Substitutions in a minibinder against bacterial glutathione reductase

The target is a bacterial glutathione reductase, or possibly one domain of it: MDELFREVQLFLAAPSEHRDEFDASDALIWVDWGDEDESVLSYLNDILPETAQIDYECTDSETERGFDILLKKDGEAHVIPYATDAADRDTTLKAAQEYLAPAYEIRWYMGSLGSDTLAFAALPTDNWQKLEREFGAEQVTYYFAPIHADSQMFEMDVDEVFDLLEQRKQ

The starting design is an 84-residue minibinder: NEELIEEIDELIEIVEEEIKDFRRVRHEDEEEFREMRKGGDEDKEEYRELRREFRIPNRNEFMFLMMLLYELKKLKEELEEERQ

Predicted starting complex, target first:
């Protein structure tokens, strides 16, 4: 667990020098547009310690989607609120973030912006706070964007991607 | 002008299809790589090496397609404004 923190820490110290190494590191999960929503949860569990893993269950549903995903925490089960029958990785990531809060934070690795696959890191909230004290909140959030209810990631179209890329050059 | 806009629309459709094909092929490749991630330590190290080898070239090629789509859409918008 400290290993993933150290990978992120090393990257933030010199992003241009460490990008290629970091992109291949164990600190990131990579999700593409062909991945099912339950795969996103499975990949997140690959970088979470066993005690923090997301307890989820896929159940049959009479909706057009054909199944629901239940997140099970503290004796309660909550259905992820998908709006359509298509895969919706943004909604899945937002639900996972709510599940893990306040102990863990998922952040979007912005080195993957515009790529054919998007990458995410998950660390204890205390670890993100340590990184922000060491490198400054602007540096950390520039490379690792928090996920909020209004975040767009997989849903961004080409115009939105390039508008964001242009904003980031400033 | 109408003929040019139609030609640009055809190019947009072609680039959109290339992006879809790129994503499909990458997903199929990633599924194969992910089986290595579930293996033992040697398979996991091979997985990391393959991701390093493929990550940057795939990203550059994909970003080129995305940039081309973006520029074609911008050109179409400019031509539609000239019609008004």
């Amino acid at each position: 667990m400290d290993e993933l923190f150290r990978e992120v820490q090393l990257f933030l110290a010199a992003p241009s020098e460490h990008r290629d190494e970091f992109d291949a590191s164990d600190a990131l999960i990579w999700v593409d547009w062909g991945d099912e929503d339950e795969s996103v949860l499975s990949y997140l569990n690959d970088i979470l310690p066993e005690t923090a893993q997301i307890d989820y269950e896929c159940t049959d549903s009479e909706t057009e989607r054909g199944f629901d995903i239940l997140l099970k925490k503290d004796g309660e089960a909550h259905v992820i609120p998908y709006a359509t029958d298509a895969a919706d990785r943004d909604t899945t990531l937002k639900a996972a973030q709510e599940y893990l809060a306040p102990a863990y934070e998922i952040r979007w690795y912005m080195g993957s912006l515009g790529s054919d696959t998007l990458a995410f890191a998950a660390l204890p909230t205390d670890n993100w706070q340590k990184l922000e004290r060491e490198f400054g909140a602007e540096q950390v959030t520039y490379y690792f964007a928090p996920i909020h209810a209004d975040s767009q990631m997989f849903e961004m179209d080409v115009d939105e991607v390039f508008d964001l890329l242009e904003q980031r050059k400033q | 002008n109408e003929e040019l806009i139609e030609e640009i629309d055809e190019l947009i459709e072609i680039v959109e299809e290339e992006i879809k094909d790129f994503r499909r092929v990458r997903h199929e490749d990633e599924e194969e790589f992910r089986e290595m991630r579930k293996g033992g330590d040697e398979d996991k190290e091979e997985y990391r090496e393959l991701r390093r080898e493929f990550r940057i070239p795939n990203r550059n090629e994909f970003m080129f397609l995305m940039m081309l789509l973006y520029e074609l859409k911008k050109l179409k918008e400019e031509l539609e404004e000239e019609r008004q």

All structures and effects described here come from computation, and none was measured by experiment.

1. All told, the R26Y variant is predicted to bind the target much more weakly than its parent, the starting design. Arg26, in the binder's first helix, lies against Asp116 in a target loop. Tyrosine keeps that contact and also reaches the target's Thr117, but it is uncharged. A flexible, positive side chain probably suits the acidic Asp116 better than a bulky ring does.

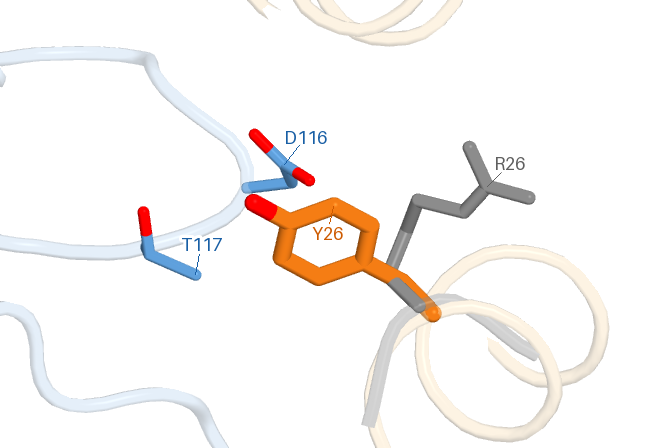
Close-up of R26Y beside target Asp116 and Thr117, with the old side chain in gray, the new one in orange and target residues in blue. Dashes in these pictures mark polar contacts in a single prediction; the discussion ignores those that don't recur across predictions.

2. Next to the parent, the H27T variant is expected to bind far worse. His27, also in the first helix, rests on the target loop residues Asp32, Gly34 and Asp35, and forms hydrogen bonds to Asp32 and the Gly34 backbone. Threonine only grazes Asp32 and Gly34, and the binder's Arg34 loses its salt bridge to Asp32. Although polar, threonine seems too short to stand in for the imidazole ring.

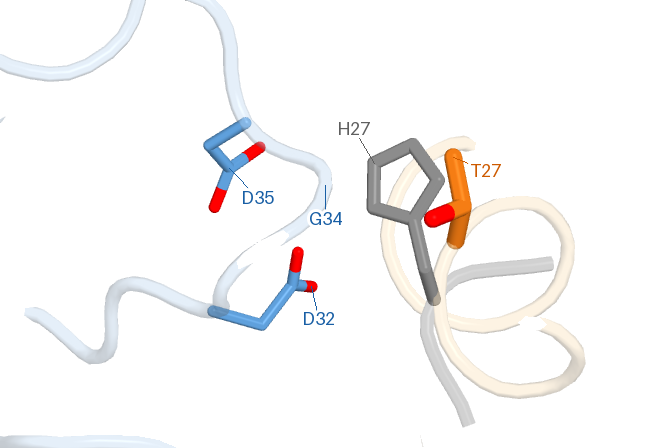
Position 27 in H27T, with target Asp32, Gly34 and Asp35.

3. The L69G variant shows poorer predicted binding. Leu69, in the binder's second helix, leans on Val158 in a target helix, whereas glycine makes no lasting contact. The binder's Arg52 gains a salt bridge to target Glu21, while its Arg34 loses the one to Asp32. The likely costs are the missing hydrophobic contact and glycine's tendency to loosen a helix.

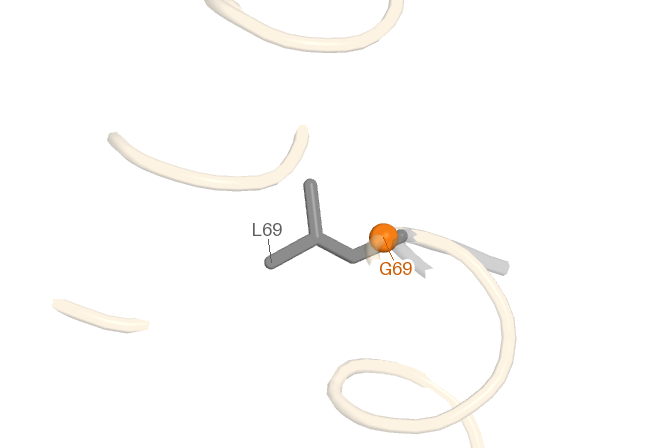
Close-up of L69G, with the old binder laid onto the new pose and no target residue near enough to draw.

4. The M66I variant should bind the target less tightly than the parent. Met66, in the second helix, sits against the target's Val158 and Phe162. Isoleucine keeps Phe162 but trades Val158 for Gly114, and new contacts appear elsewhere, including one between binder Met63 and target Leu165. These changes do not clearly explain the decline. Isoleucine branches at the beta carbon, which may fit poorly at this helical position.

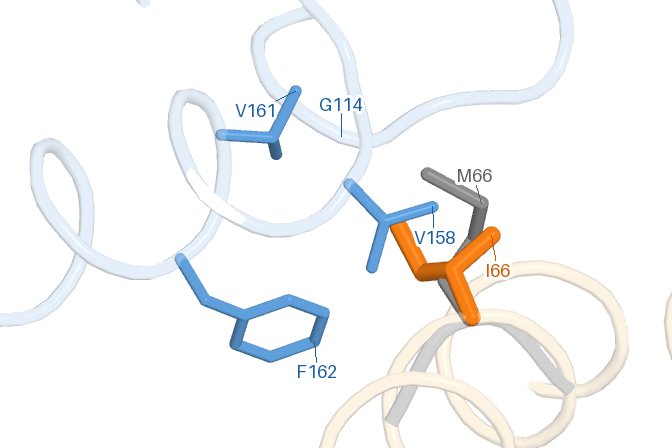
The M66I substitution among target Gly114, Val158, Val161 and Phe162.

5. With H27L, the binder is modelled to grip the target much worse. Of the histidine's contacts, leucine retains only the packing on target Gly34, and the whole binder shifts. Its Arg34 loses the hydrogen bonds to the target's Trp30 backbone and Tyr43, along with the salt bridge to Asp32, which now pairs with binder Arg51. A side chain with no polar atoms appears unable to hold this acidic loop.

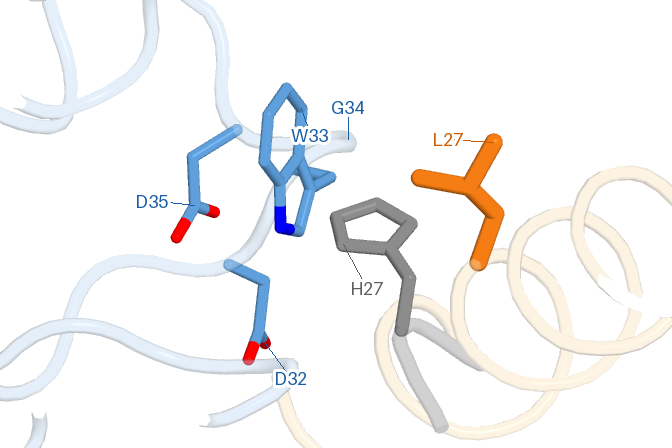
Close-up of H27L at the target loop of Asp32, Trp33, Gly34 and Asp35.

6. Overall, the H27Y variant is predicted to bind much more weakly. The modelling finds no reliable placement on the target, so there are no new contacts to compare with those of His27. Tyrosine is aromatic and can form hydrogen bonds, but it may be too long for the space that histidine occupies.

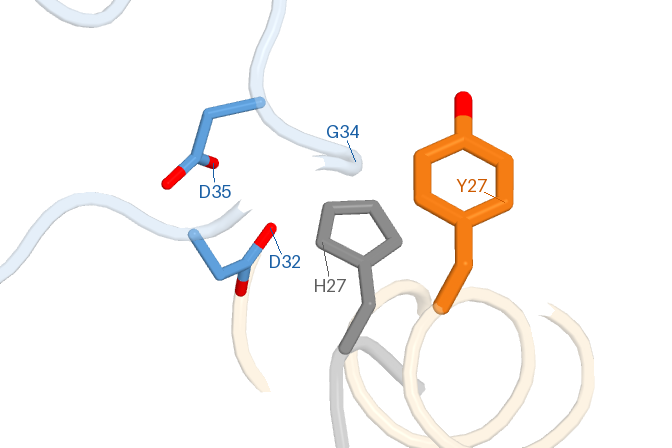
The H27Y substitution, shown with target Asp32, Gly34 and Asp35.

7. Compared with the parent, the N58S variant is expected to bind about equally well. Asn58, in the second helix, only brushes the target's Asp116, and serine does the same. Exchanging small polar residues at the rim of the interface apparently matters little, and the parent is kept.

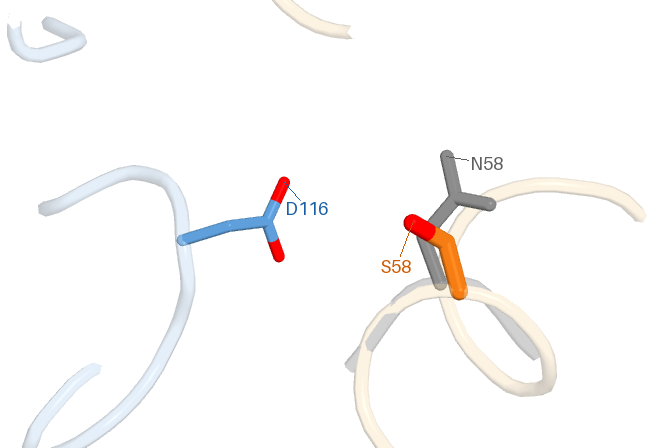
Close-up of N58S near target Asp116.

8. The L69F variant shows weaker binding in the prediction. Phenylalanine contacts target Val158 as leucine does, without gaining another partner, and binder Ile56 loses touch with target Asp20. Taken with the glycine result, this suggests that position 69 wants a hydrophobic side chain of moderate size.

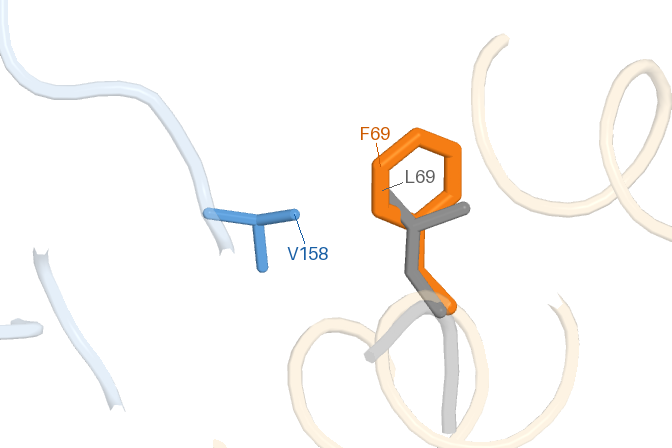
Position 69 in L69F, with target Val158.

9. The R48Q variant should bind about as well as the parent. Arg48, in the second helix, forms a salt bridge with the target loop residue Asp26. Glutamine gives this up and just skims target Ala24, while binder Arg59 gains a contact with target Ser115. The salt bridge seems dispensable, perhaps because water competes for both charges. The parent is again retained.

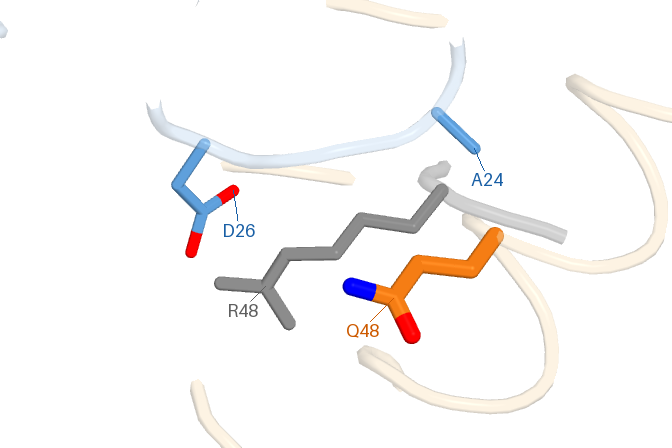
Close-up of R48Q with target Ala24 and Asp26.

10. With R55L, the binder is predicted to grip the target better. Arg55, in the second helix, lies on Trp30 in a target strand and forms no salt bridge. Leucine keeps the Trp30 contact and adds packing against target Asp23. A compact nonpolar side chain probably covers the indole ring well without the cost of partly burying a charge. This design becomes the parent.

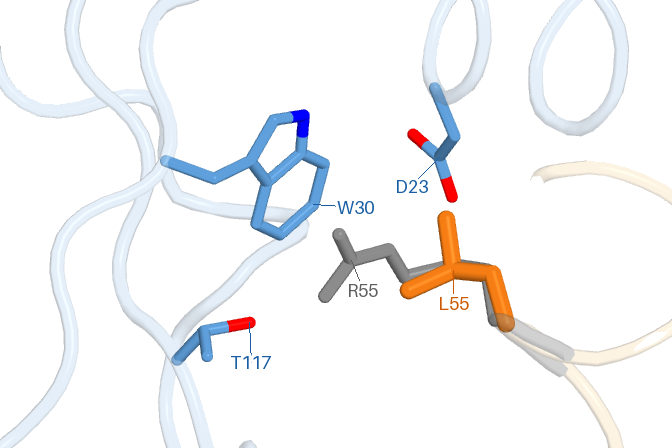
The R55L substitution, shown with target Asp23, Trp30 and Thr117.

11. On the whole, the H27K variant is computed to bind much more weakly than the new parent. Lysine preserves the packing on target Gly34 and the hydrogen bond to its backbone, but loses the histidine's contacts with Asp32 and Asp35. Positive charge is thus not enough, even beside aspartates. Together with the threonine, leucine and tyrosine results, this points to a need for histidine's particular shape and hydrogen-bonding geometry.

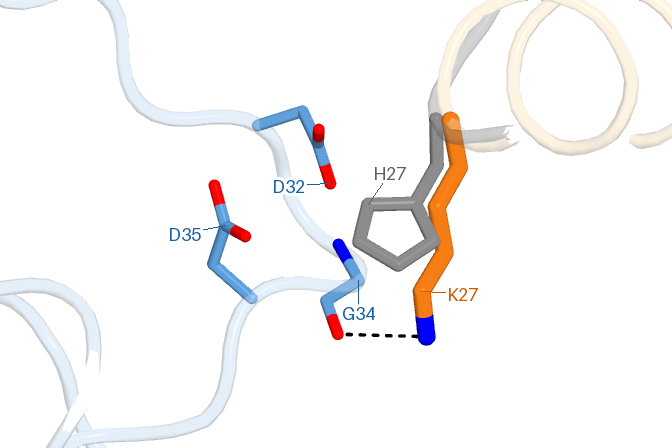
Close-up of H27K beside target Asp32, Gly34 and Asp35.

12. Relative to the parent, the M66L variant is expected to bind about equally well. Like isoleucine, leucine keeps target Phe162 and exchanges Val158 for Gly114, and binder Met63 again reaches target Leu165. Binder Ile56 also replaces Leu55 against target Asp23. Since both variants at position 66 lose Val158, that loss alone cannot account for the isoleucine result, and leucine's lack of a beta branch is a more plausible distinction. Met66 stays.

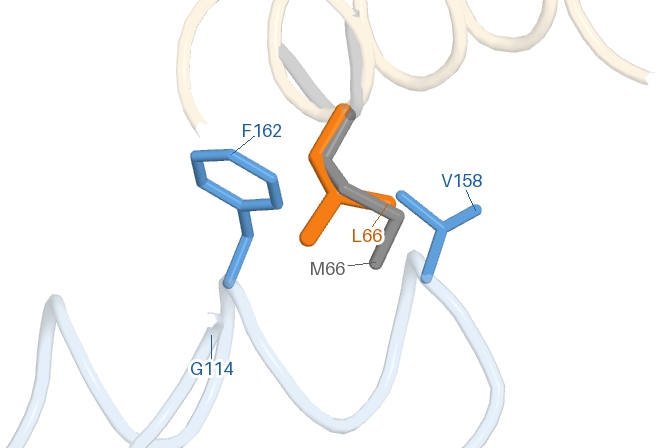
Position 66 in M66L, with target Gly114, Val158 and Phe162.

13. The F62Y variant shows better predicted binding. Phe62, in the second helix, lies across the target loop of Gly114, Ser115 and Asp116, and tyrosine covers the same residues. Binder Met63 gains a contact with target Leu165, and binder Ile56 loses one with Asp20. The hydroxyl may suit this polar loop, but no new hydrogen bond is seen, so the contacts leave the gain largely unexplained. This design, which carries R55L+F62Y, becomes the parent.

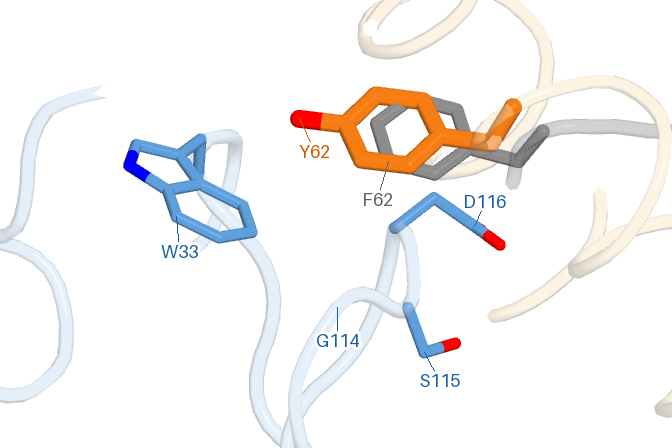
Close-up of F62Y with target Trp33, Gly114, Ser115 and Asp116.

14. The R51H variant should bind less tightly than the parent. Arg51, in the second helix, spans the target's Ala24 and Trp30, while the shorter histidine reaches only Trp30. Binder Leu55 and Met63 lose their contacts with target Asp23 and Leu165, respectively. Binder Arg59 exchanges its hydrogen bond to the target's Leu113 backbone for a salt bridge with Asp23. Arginine's reach may help keep this helix seated.

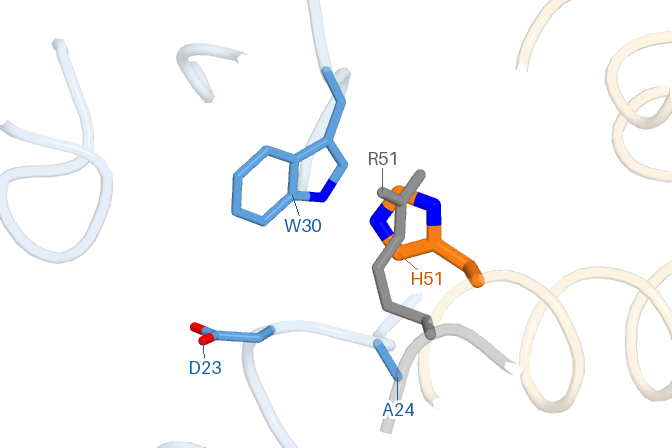
The R51H substitution among target Asp23, Ala24 and Trp30.

15. With L68E, the binder's predicted grip on the target is about the same. Neither leucine nor glutamate at this second-helix position makes a lasting contact with the target, and the only change is that binder Arg52 comes to rest against target Glu21. The added charge is probably tolerated because it lies outside the interface. The substitution is not carried forward.

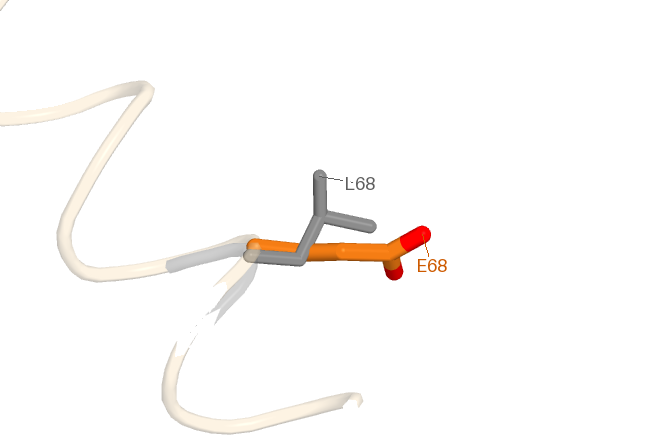
Close-up of L68E, with no target residue near enough to draw.

The best design overall is R55L+F62Y. It is predicted to bind much better than the starting design, and its interface is modelled with confidence. Its sequence is: NEELIEEIDELIEIVEEEIKDFRRVRHEDEEEFREMRKGGDEDKEEYRELRREFLIPNRNEYMFLMMLLYELKKLKEELEEERQ

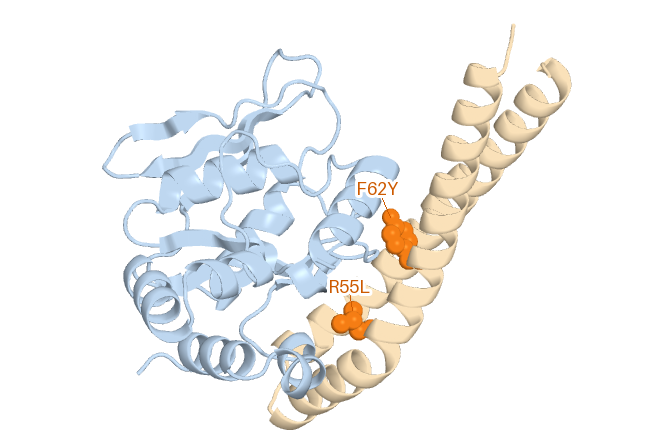
The whole final complex, with the target in pale blue, the binder in pale orange and the side chains changed from the start as orange spheres.

Against this target, the predictions favor a binder that meets the acidic loops with well-fitted polar and basic residues. His27 is the most demanding position tested, with hydrogen bonds to target Asp32 and the Gly34 backbone that no replacement reproduces in full. Arginine is preferred to tyrosine at binder position 26, where it forms a salt bridge with target Asp116 in the final model. Binder Arg34 links the target's Trp30, Asp32, Asp35 and Tyr43, although it is never substituted directly.

Along the second helix, the predictions favor leucine at position 55 and a long arginine at 51 over target Trp30, and tyrosine at 62 over the loop from Gly114 to Asp116. The hydrophobic patch at target Val158 and Phe162 is best served by methionine or leucine at binder position 66 and leucine at 69, with the untested Met63, Met67 and Tyr70 also covering Phe162. Binder positions 48, 58 and 68 tolerate the substitutions tried. The changes to avoid, on these predictions, are replacing His27, placing tyrosine at 26 or histidine at 51, using beta-branched isoleucine at 66, and making position 69 as small as glycine or as bulky as phenylalanine.